Tuning a minibinder against a putative gamma-glutamylcyclotransferase

The target is a putative gamma-glutamylcyclotransferase from Rhodospirillales.

Target sequence: MTDDIQTRSMFFFGTLMDVEMLSAVLGRTPAAAEREAAFLRGMRRVYVANRPYPMLIPQAGGRVEGLLVHGLGDRDIERLGYYEGWEYVPEPVTVRTLAGREVATEMFTASSGVLPDSRDWKLDLWQRKHKPEALPKAVAAMAKLGRF

Starting binder: NDLLEAMRRMKKVQKEVEEAVKKMSKEKKAILFEKQEAISEELMANPEKMSDDELRRKVFNALEEVINS

A model of the two together, with the target as the first chain:
């Protein structure tokens, strides 16, 4: 009997909740069975200062909806790290699925030098206002990796 | 892949300065962030032109300049 292959999961709370964006970054579309809605307690999602993308800040009683993605291999993680950039690092986090299951996972967390704005960040607004420019930029950025 | 490695190099140096950055005022964090972004853009544009030693020097020099400002 073959041992199960270990894969990782990640919780996405920002632009990569958009499946087109996520697919462009991964270079593949995760299967629907590998994606599920989840949320993180005790946080608030705000703009990064002077940027169109979000970060999380502590907020007692807060709740952030996001996308939990399973089945991520080493190549996926490398591509995500490249896309997220130098100021985001993966950190352990526990999220809860809509069915109430707690999942120990990871998310890309802004480093201490990244400053928040006071405004709440909303995915649907970002999709209308910024995605038309951001998606082609993501595709072009990932294309620079060549055959990776 | 050169770009993947370049990003890893930048992240490693960011990690080396993280504790110092954590202690900075909001105003100094904002100044340093833009300097780090410019260094990252320079690195990513031509990874072969910037050695690990040069990258570290650029980031630590930026940190020292901001701390002493």
């Amino acid at each position: 009997m073959t041992d199960d292959i270990q894969t990782r999961s990640m919780f996405f709370f920002g632009t990569l909740m958009d499946v087109e964006m996520l697919s462009a970054v991964l270079g593949r579309t995760p299967a629907a069975a590998e994606r599920e809605a989840a949320f993180l307690r005790g946080m608030r999602r705000v703009y990064v200062a002077n940027r169109p993308y979000p970060m999380l800040i502590p907020q007692a009683g807060g709740r952030v909806e996001g996308l939990l993605v399973h089945g991520l291999g080493d190549r996926d993680i490398e591509r995500l790290g490249y896309y997220e950039g130098w100021e985001y690092v993966p950190e352990p986090v526990t999220v809860r699925t809509l069915a109430g299951r707690e999942v120990a996972t990871e998310m890309f967390t802004a480093s201490s030098g990244v400053l928040p704005d006071s405004r709440d960040w909303k995915l649907d607004l970002w999709q209308r206002k910024h995605k038309p420019e951001a998606l082609p930029k993501a595709v072009a950025a990932m294309a620079k990796l060549g055959r990776f | 892949n050169d770009l993947l490695e370049a990003m890893r190099r930048m992240k490693k140096v960011q990690k080396e300065v993280e504790e110092a950055v954590k202690k900075m005022s909001k105003e100094k964090k904002a100044i340093l962030f833009e300097k780090q972004e410019a260094i990252s853009e320079e690195l990513m544009a031509n990874p072969e032109k910037m050695s690990d030693d040069e990258l570290r020097r650029k980031v630590f020099n930026a940190l020292e300049e901001v701390i002493n400002s």

All structures and outcomes here come from computed models of the interface, not from measurements.

Does E18->L leave predicted binding unchanged? In the starting design, our first incumbent, E18 on helix 1 hydrogen-bonds to the target's S112, including its backbone. No, predicted binding goes down. Leucine only grazes S112, and the binder's K11 also loses its bonds to the backbone of target G85 and Y88. The site probably favors a side chain that can accept hydrogen bonds.

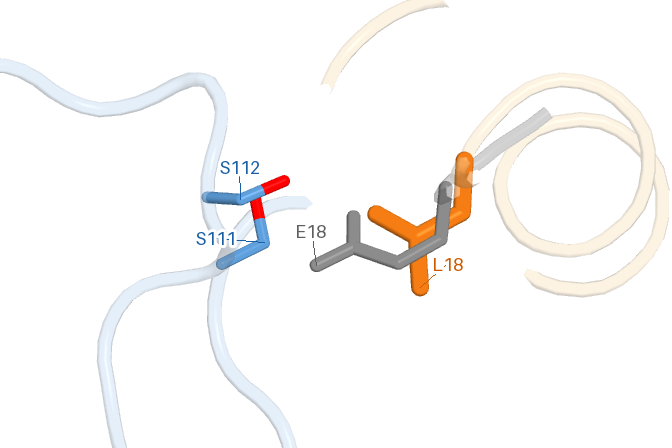
E18->L beside target S111 and S112, with the old side chain in gray, the new one in orange and target residues in blue. Dashes in these pictures mark polar contacts in a single prediction; the text counts only contacts that most of the models share.

Would N1->H + K11->E + E18->K count as affinity maturation? The binder's N1 hydrogen-bonds to the backbone of target L145, K11 to that of G81, G85 and Y88, and E18 to S112. No, predicted affinity erodes sharply, and the complex cannot be modelled reliably. Glutamate cannot donate hydrogen bonds to backbone carbonyls as lysine does, which makes K11->E a suspect, though any of the swaps could contribute.

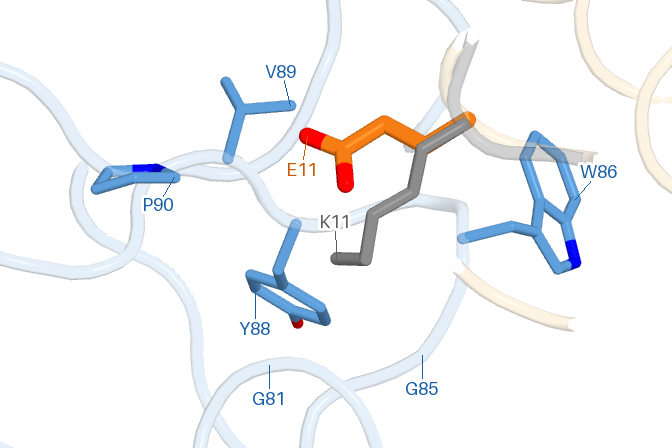
K11->E, laid onto the earlier design's pose, near target G81, G85, W86 and Y88.

Is binding preserved with L3->I + R8->Y + A30->W? The binder's L3 rests against target Y82, K144 and L145, R8 forms a salt bridge with E78, and A30 just brushes L115. No, predicted binding is reduced. I3 keeps only Y82. Y8 lies against target E78 and G81 and bonds to the E78 backbone, while W30 reaches A49, N50 and L115. These additions may not repay the lost packing and charge pair.

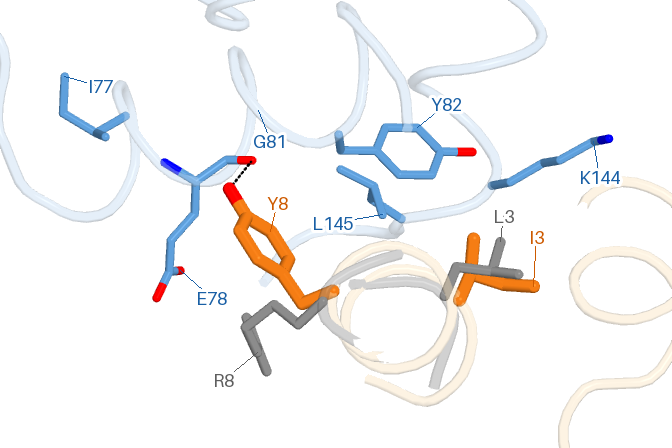
L3->I + R8->Y near target E78, G81, Y82, K144 and L145.

Is it fair to say that M10->W outperforms the incumbent? The binder's M10 leans on target W86. No, it is predicted to underperform badly, with no dependable bound structure. A rigid double ring may simply not fit where a flexible methionine does.

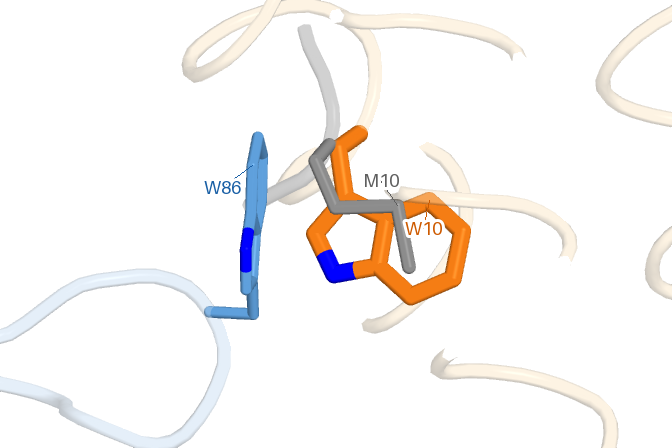
M10->W next to target W86.

What does L4->V + E18->D + K22->S do to affinity? The binder's L4 touches target Y82, L145 and F148, while E18 bonds to S112 and K22 lies against it. The swaps raise predicted affinity, and this candidate becomes the incumbent. V4 trades Y82 for E78, D18 keeps the bonds to S112, and S22 hardly reaches it. The binder's N1 also gains contact with target F148, and Q14 with S111. Shorter side chains may let the helix settle better, but no single swap can be credited.

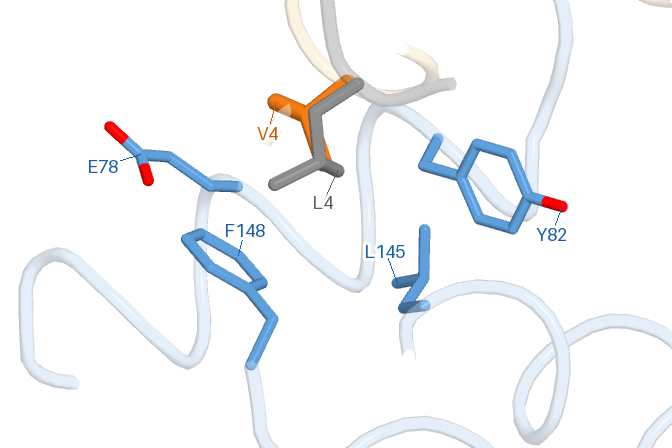
L4->V among target E78, Y82, L145 and F148.

Does M7->Y + F33->Y + S40->F leave binding where it was? The binder's M7 on helix 1 and F33 and S40 on helix 2 all touch target W86, with M7 also meeting G85, and F33 meeting E87. No, predicted binding falls steeply. Y33 adds a hydrogen bond to E87 and F40 still touches W86, but Y7 shifts from W86 to Y82, and the binder's M44 loses Y82. The extra bulk probably crowds the space around W86.

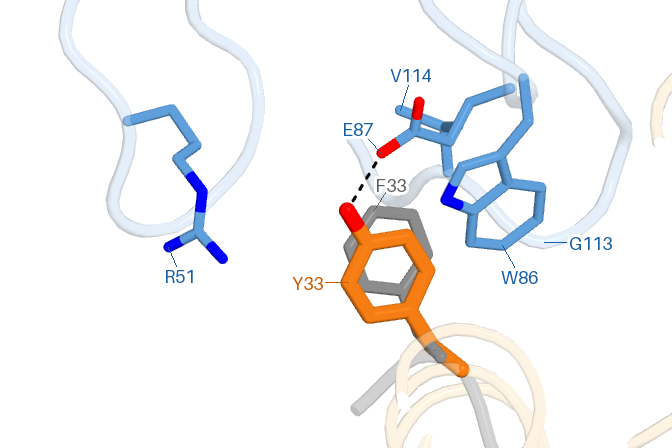
F33->Y near target R51, W86, E87 and V114.

Would N1->L + Q14->S + S40->V mature affinity? The binder's N1 bonds to the target's L145 backbone and touches F148, Q14 contacts W86 and bonds to S111, and S40 touches W86. No, predicted affinity erodes. L1 keeps only F148, S14 and V40 touch only W86, and the binder's E37 loses its hydrogen bond to W86. Shedding these polar links is a plausible cause.

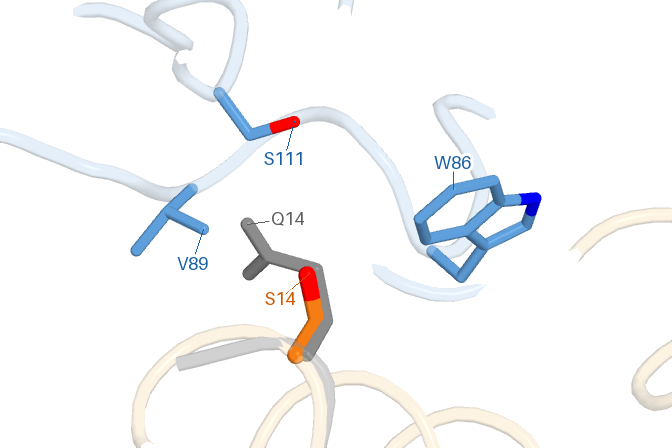
Q14->S near target W86, V89 and S111.

Is binding preserved with K11->R? The binder's K11 bonds to the backbone of target G81, G85 and Y88 and lies against G81 and W86. In the prediction it is preserved and improved, so R11 joins the incumbent. Arginine keeps those bonds and trades contact with W86 for V89. Its broad, positively charged tip probably spans the backbone carbonyls more comfortably than lysine's single amine.

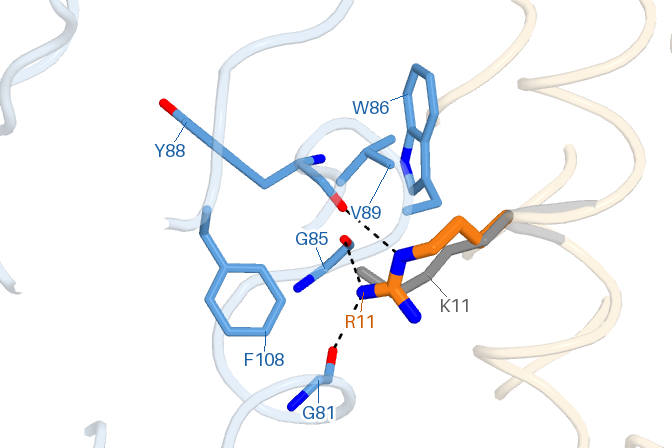
K11->R among target G81, G85, W86, Y88 and V89.

Does D18->R beat the incumbent? The binder's D18 hydrogen-bonds to target S112 and its backbone. No, it is predicted to do far worse. R18 forms a salt bridge with target E91 but bonds to S112 only through its own backbone. The binder's K15 also loses target V89, and V21 loses S112. The new charge pair seems a poor substitute for aspartate's short-range hold.

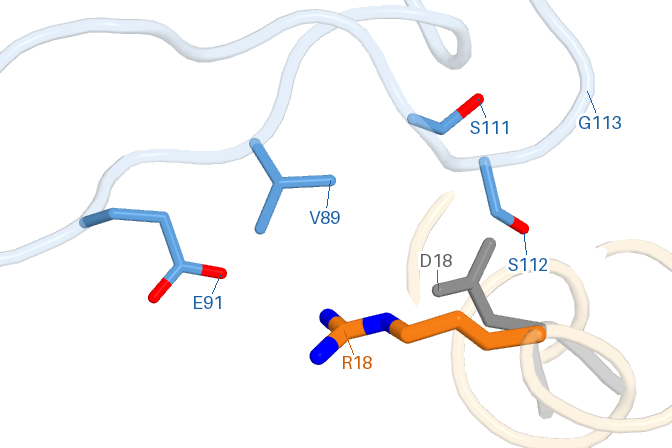
D18->R near target V89, E91 and S112.

What does Q36->F do to affinity? The binder's Q36, on helix 2, sits against target W86. The swap lowers predicted affinity greatly. F36 still touches W86, while elsewhere small gains, such as binder F33 reaching target V114, accompany losses, such as binder V4 leaving F148. The contacts do not explain so large a drop.

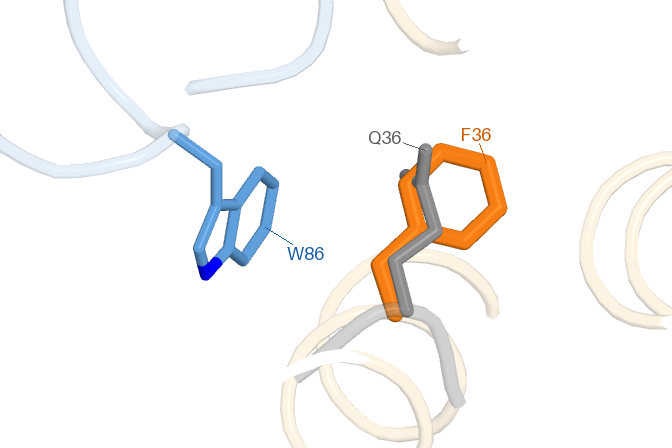
Q36->F beside target W86.

Does R8->P + K15->R + K29->I leave binding unchanged? The binder's R8 pairs with target E78, K15 touches V89, and K29 bonds to the S112 backbone and rests on L115. No, predicted binding drops heavily. P8 and R15 find no stable partner, I29 touches G113 and L115 without the hydrogen bond, and the binder's N1 lets go of L145 and F148. Proline may distort helix 1, though its effect is not isolated.

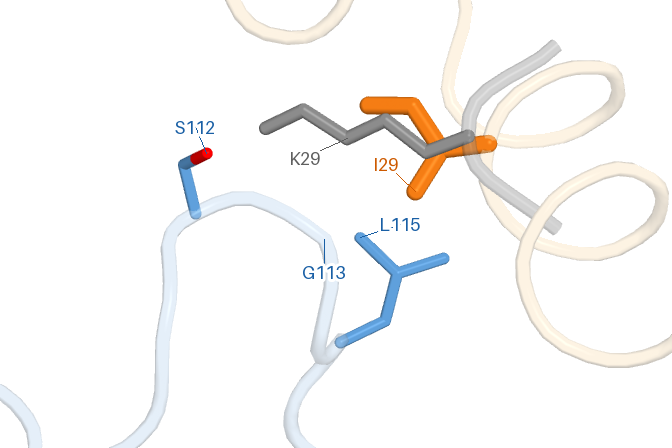
K29->I near target S112, G113 and L115.

Is R11->F + D18->H + S40->V a maturing change? The binder's R11 bonds to the target backbone at G81, G85 and Y88, D18 holds S112, and S40 now barely meets W86. No, predicted affinity suffers severely, and no trustworthy complex emerges. Phenylalanine cannot make arginine's hydrogen bonds, and replacing D18 may compound the loss.

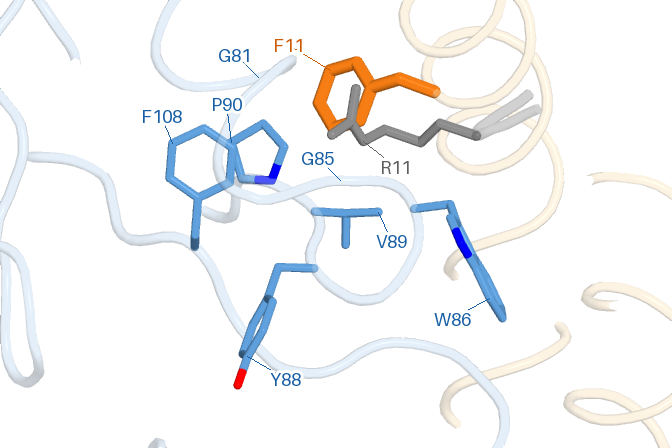
R11->F among target G81, G85, W86, Y88 and V89.

Does binding survive R11->V + K26->E + K29->Y? Alongside R11 and its bonds to the target backbone, the binder's K26 and K29 rest on target L115, with K29 also bonding to S112. No, predicted binding is much reduced, and the binder's placement is uncertain. Valine is too short and nonpolar to do arginine's job, though the helix 2 swaps may share the blame.

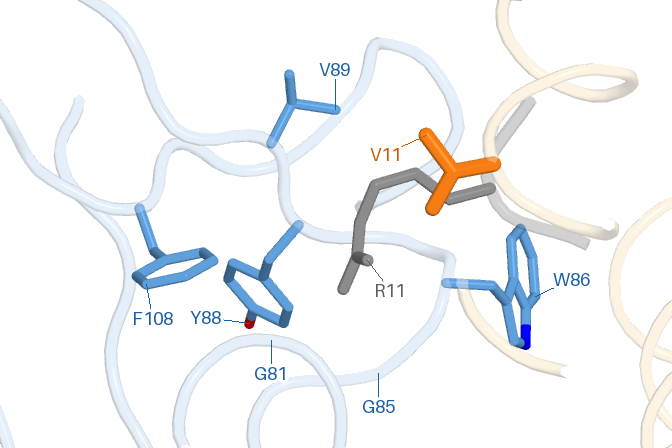
R11->V, laid onto the earlier design's pose, near target G81, G85, Y88 and V89.

Can we say that Q36->L outperforms the incumbent? This swap puts a nonpolar residue of similar size in place of the binder's glutamine beside target W86. No, it falls far behind in the prediction. L36 still touches W86, and the contacts offer no explanation. Since phenylalanine fared similarly, glutamine's polar amide may matter more than greasy contact here.

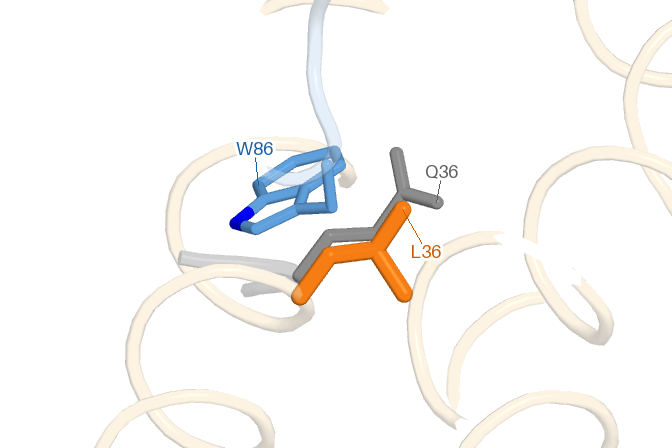
Q36->L beside target W86.

What does R11->N do to affinity? The binder's R11 touches target G81 and V89 while bonding to the backbone of G81, G85 and Y88. The swap cuts predicted affinity sharply. N11 bonds only to the W86 backbone, and new bonds from further along helix 1 to target S111 and S112 do not compensate. Polarity alone seems insufficient, so the position probably needs reach and positive charge too.

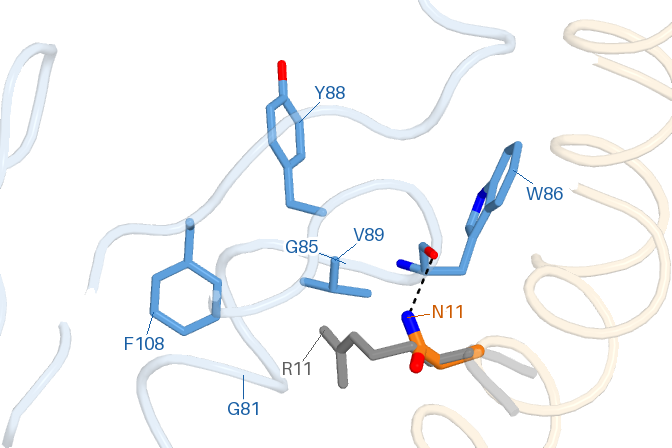
R11->N among target G81, G85, W86 and Y88.

Is binding unchanged by L3->M + R11->I + D18->R? The binder's L3 touches target Y82, K144 and L145, R11 holds the backbone around G85, and D18 holds S112. No, predicted binding plunges, leaving no credible model of the complex. D18->R was already costly alone, and isoleucine cannot supply the bonds at position 11, so little can be learned about M3.

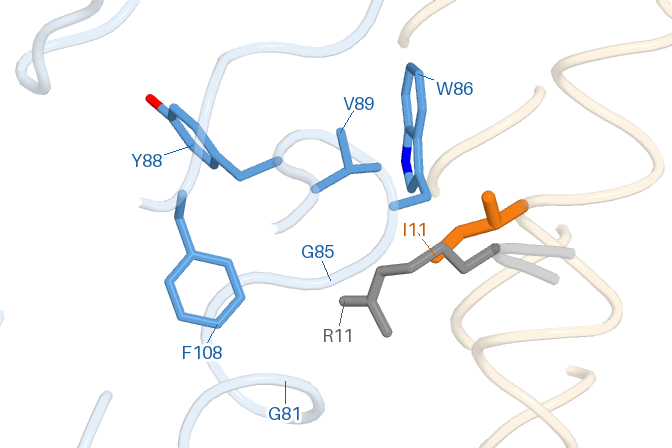
R11->I among target G81, G85, Y88 and V89.

Would Q14->F qualify as affinity maturation? The binder's Q14 contacts target W86 and S111. No, predicted affinity declines. F14 keeps W86 but loses S111, and neighboring K15 slips off target V89. Serine also lost S111, so glutamine may offer the length and polarity needed to reach both partners.

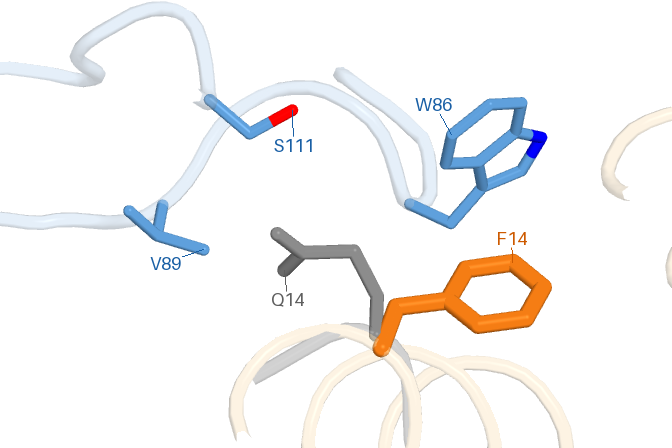
Q14->F near target W86, V89 and S111.

Is binding maintained with D18->G? This removes the binder side chain that bonds to target S112. No, predicted binding weakens. G18 bonds to S112 only through its own backbone, and the binder's K15 and V21 lose target V89 and S112, respectively. The missing carboxylate is the likely cause, perhaps along with glycine's tendency to loosen helices.

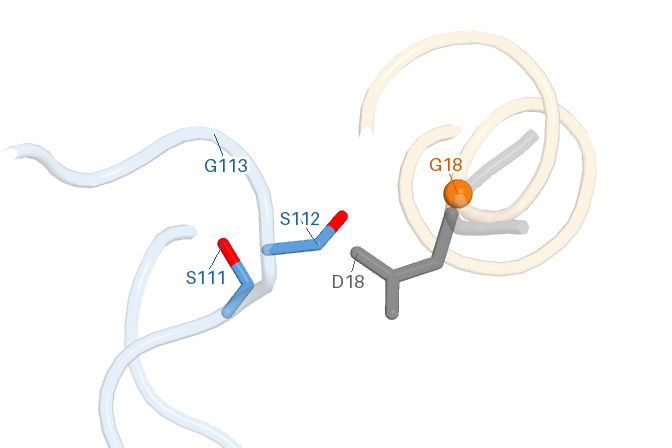
D18->G near target S111, S112 and G113.

Does M44->D outperform the incumbent? The binder's M44, on helix 2, lies against target Y82. No, predicted performance is on par, and the incumbent stays. D44 hydrogen-bonds to Y82, and the binder's S40 regains contact with W86. A polar bond apparently serves about as well as nonpolar packing here.

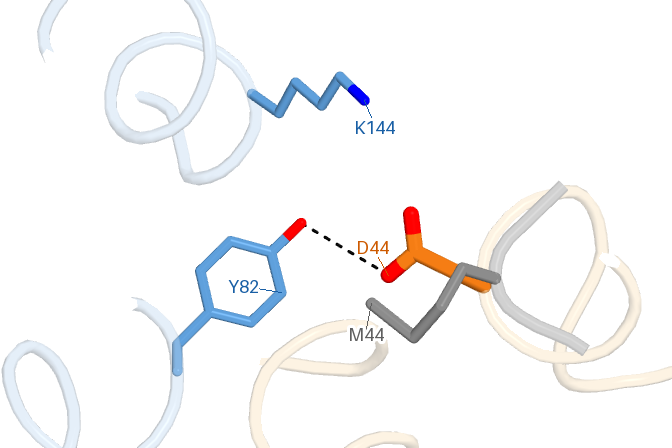
M44->D near target Y82 and K144.

The best design overall carries L4->V + K11->R + E18->D + K22->S. It is predicted to bind better than the start, and its interface is modelled with confidence.

Final binder: NDLVEAMRRMRKVQKEVDEAVSKMSKEKKAILFEKQEAISEELMANPEKMSDDELRRKVFNALEEVINS

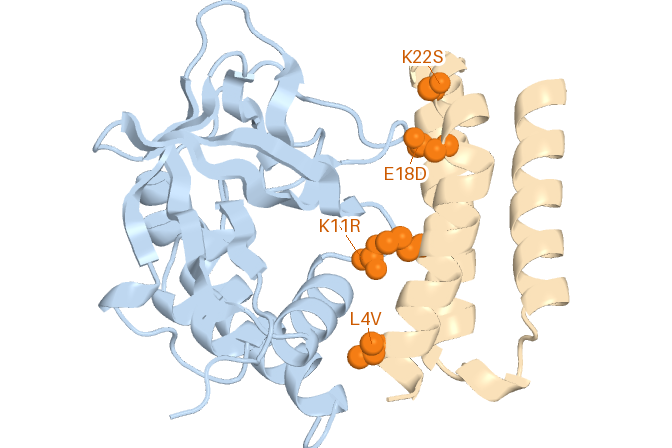
The final complex, with the target in pale blue, the binder in pale orange and the side chains that differ from the start as orange spheres.

So what does this target want? The predictions favor a long, positive hydrogen-bond donor at binder position 11, with arginine ahead of lysine, facing the backbone of target G81, G85 and Y88. At position 18 they favor an acidic side chain that bonds to S112, over leucine, glycine or arginine. Around target W86, they favor keeping the binder's M7, M10, Q14, F33, Q36 and E37, and avoiding a larger ring at 10 or nonpolar replacements at 14 and 36.

Evidence is weaker for positions changed only in groups. There the favored design has N1, L3 and V4 against the target patch around L145, R8 paired with E78, and K26 and K29 along L115, and it avoids proline at position 8. Position 44 accepts methionine or aspartate. Throughout, the models favor keeping the hydrogen bonds at 11 and 18 over adding bulk or chasing new contacts.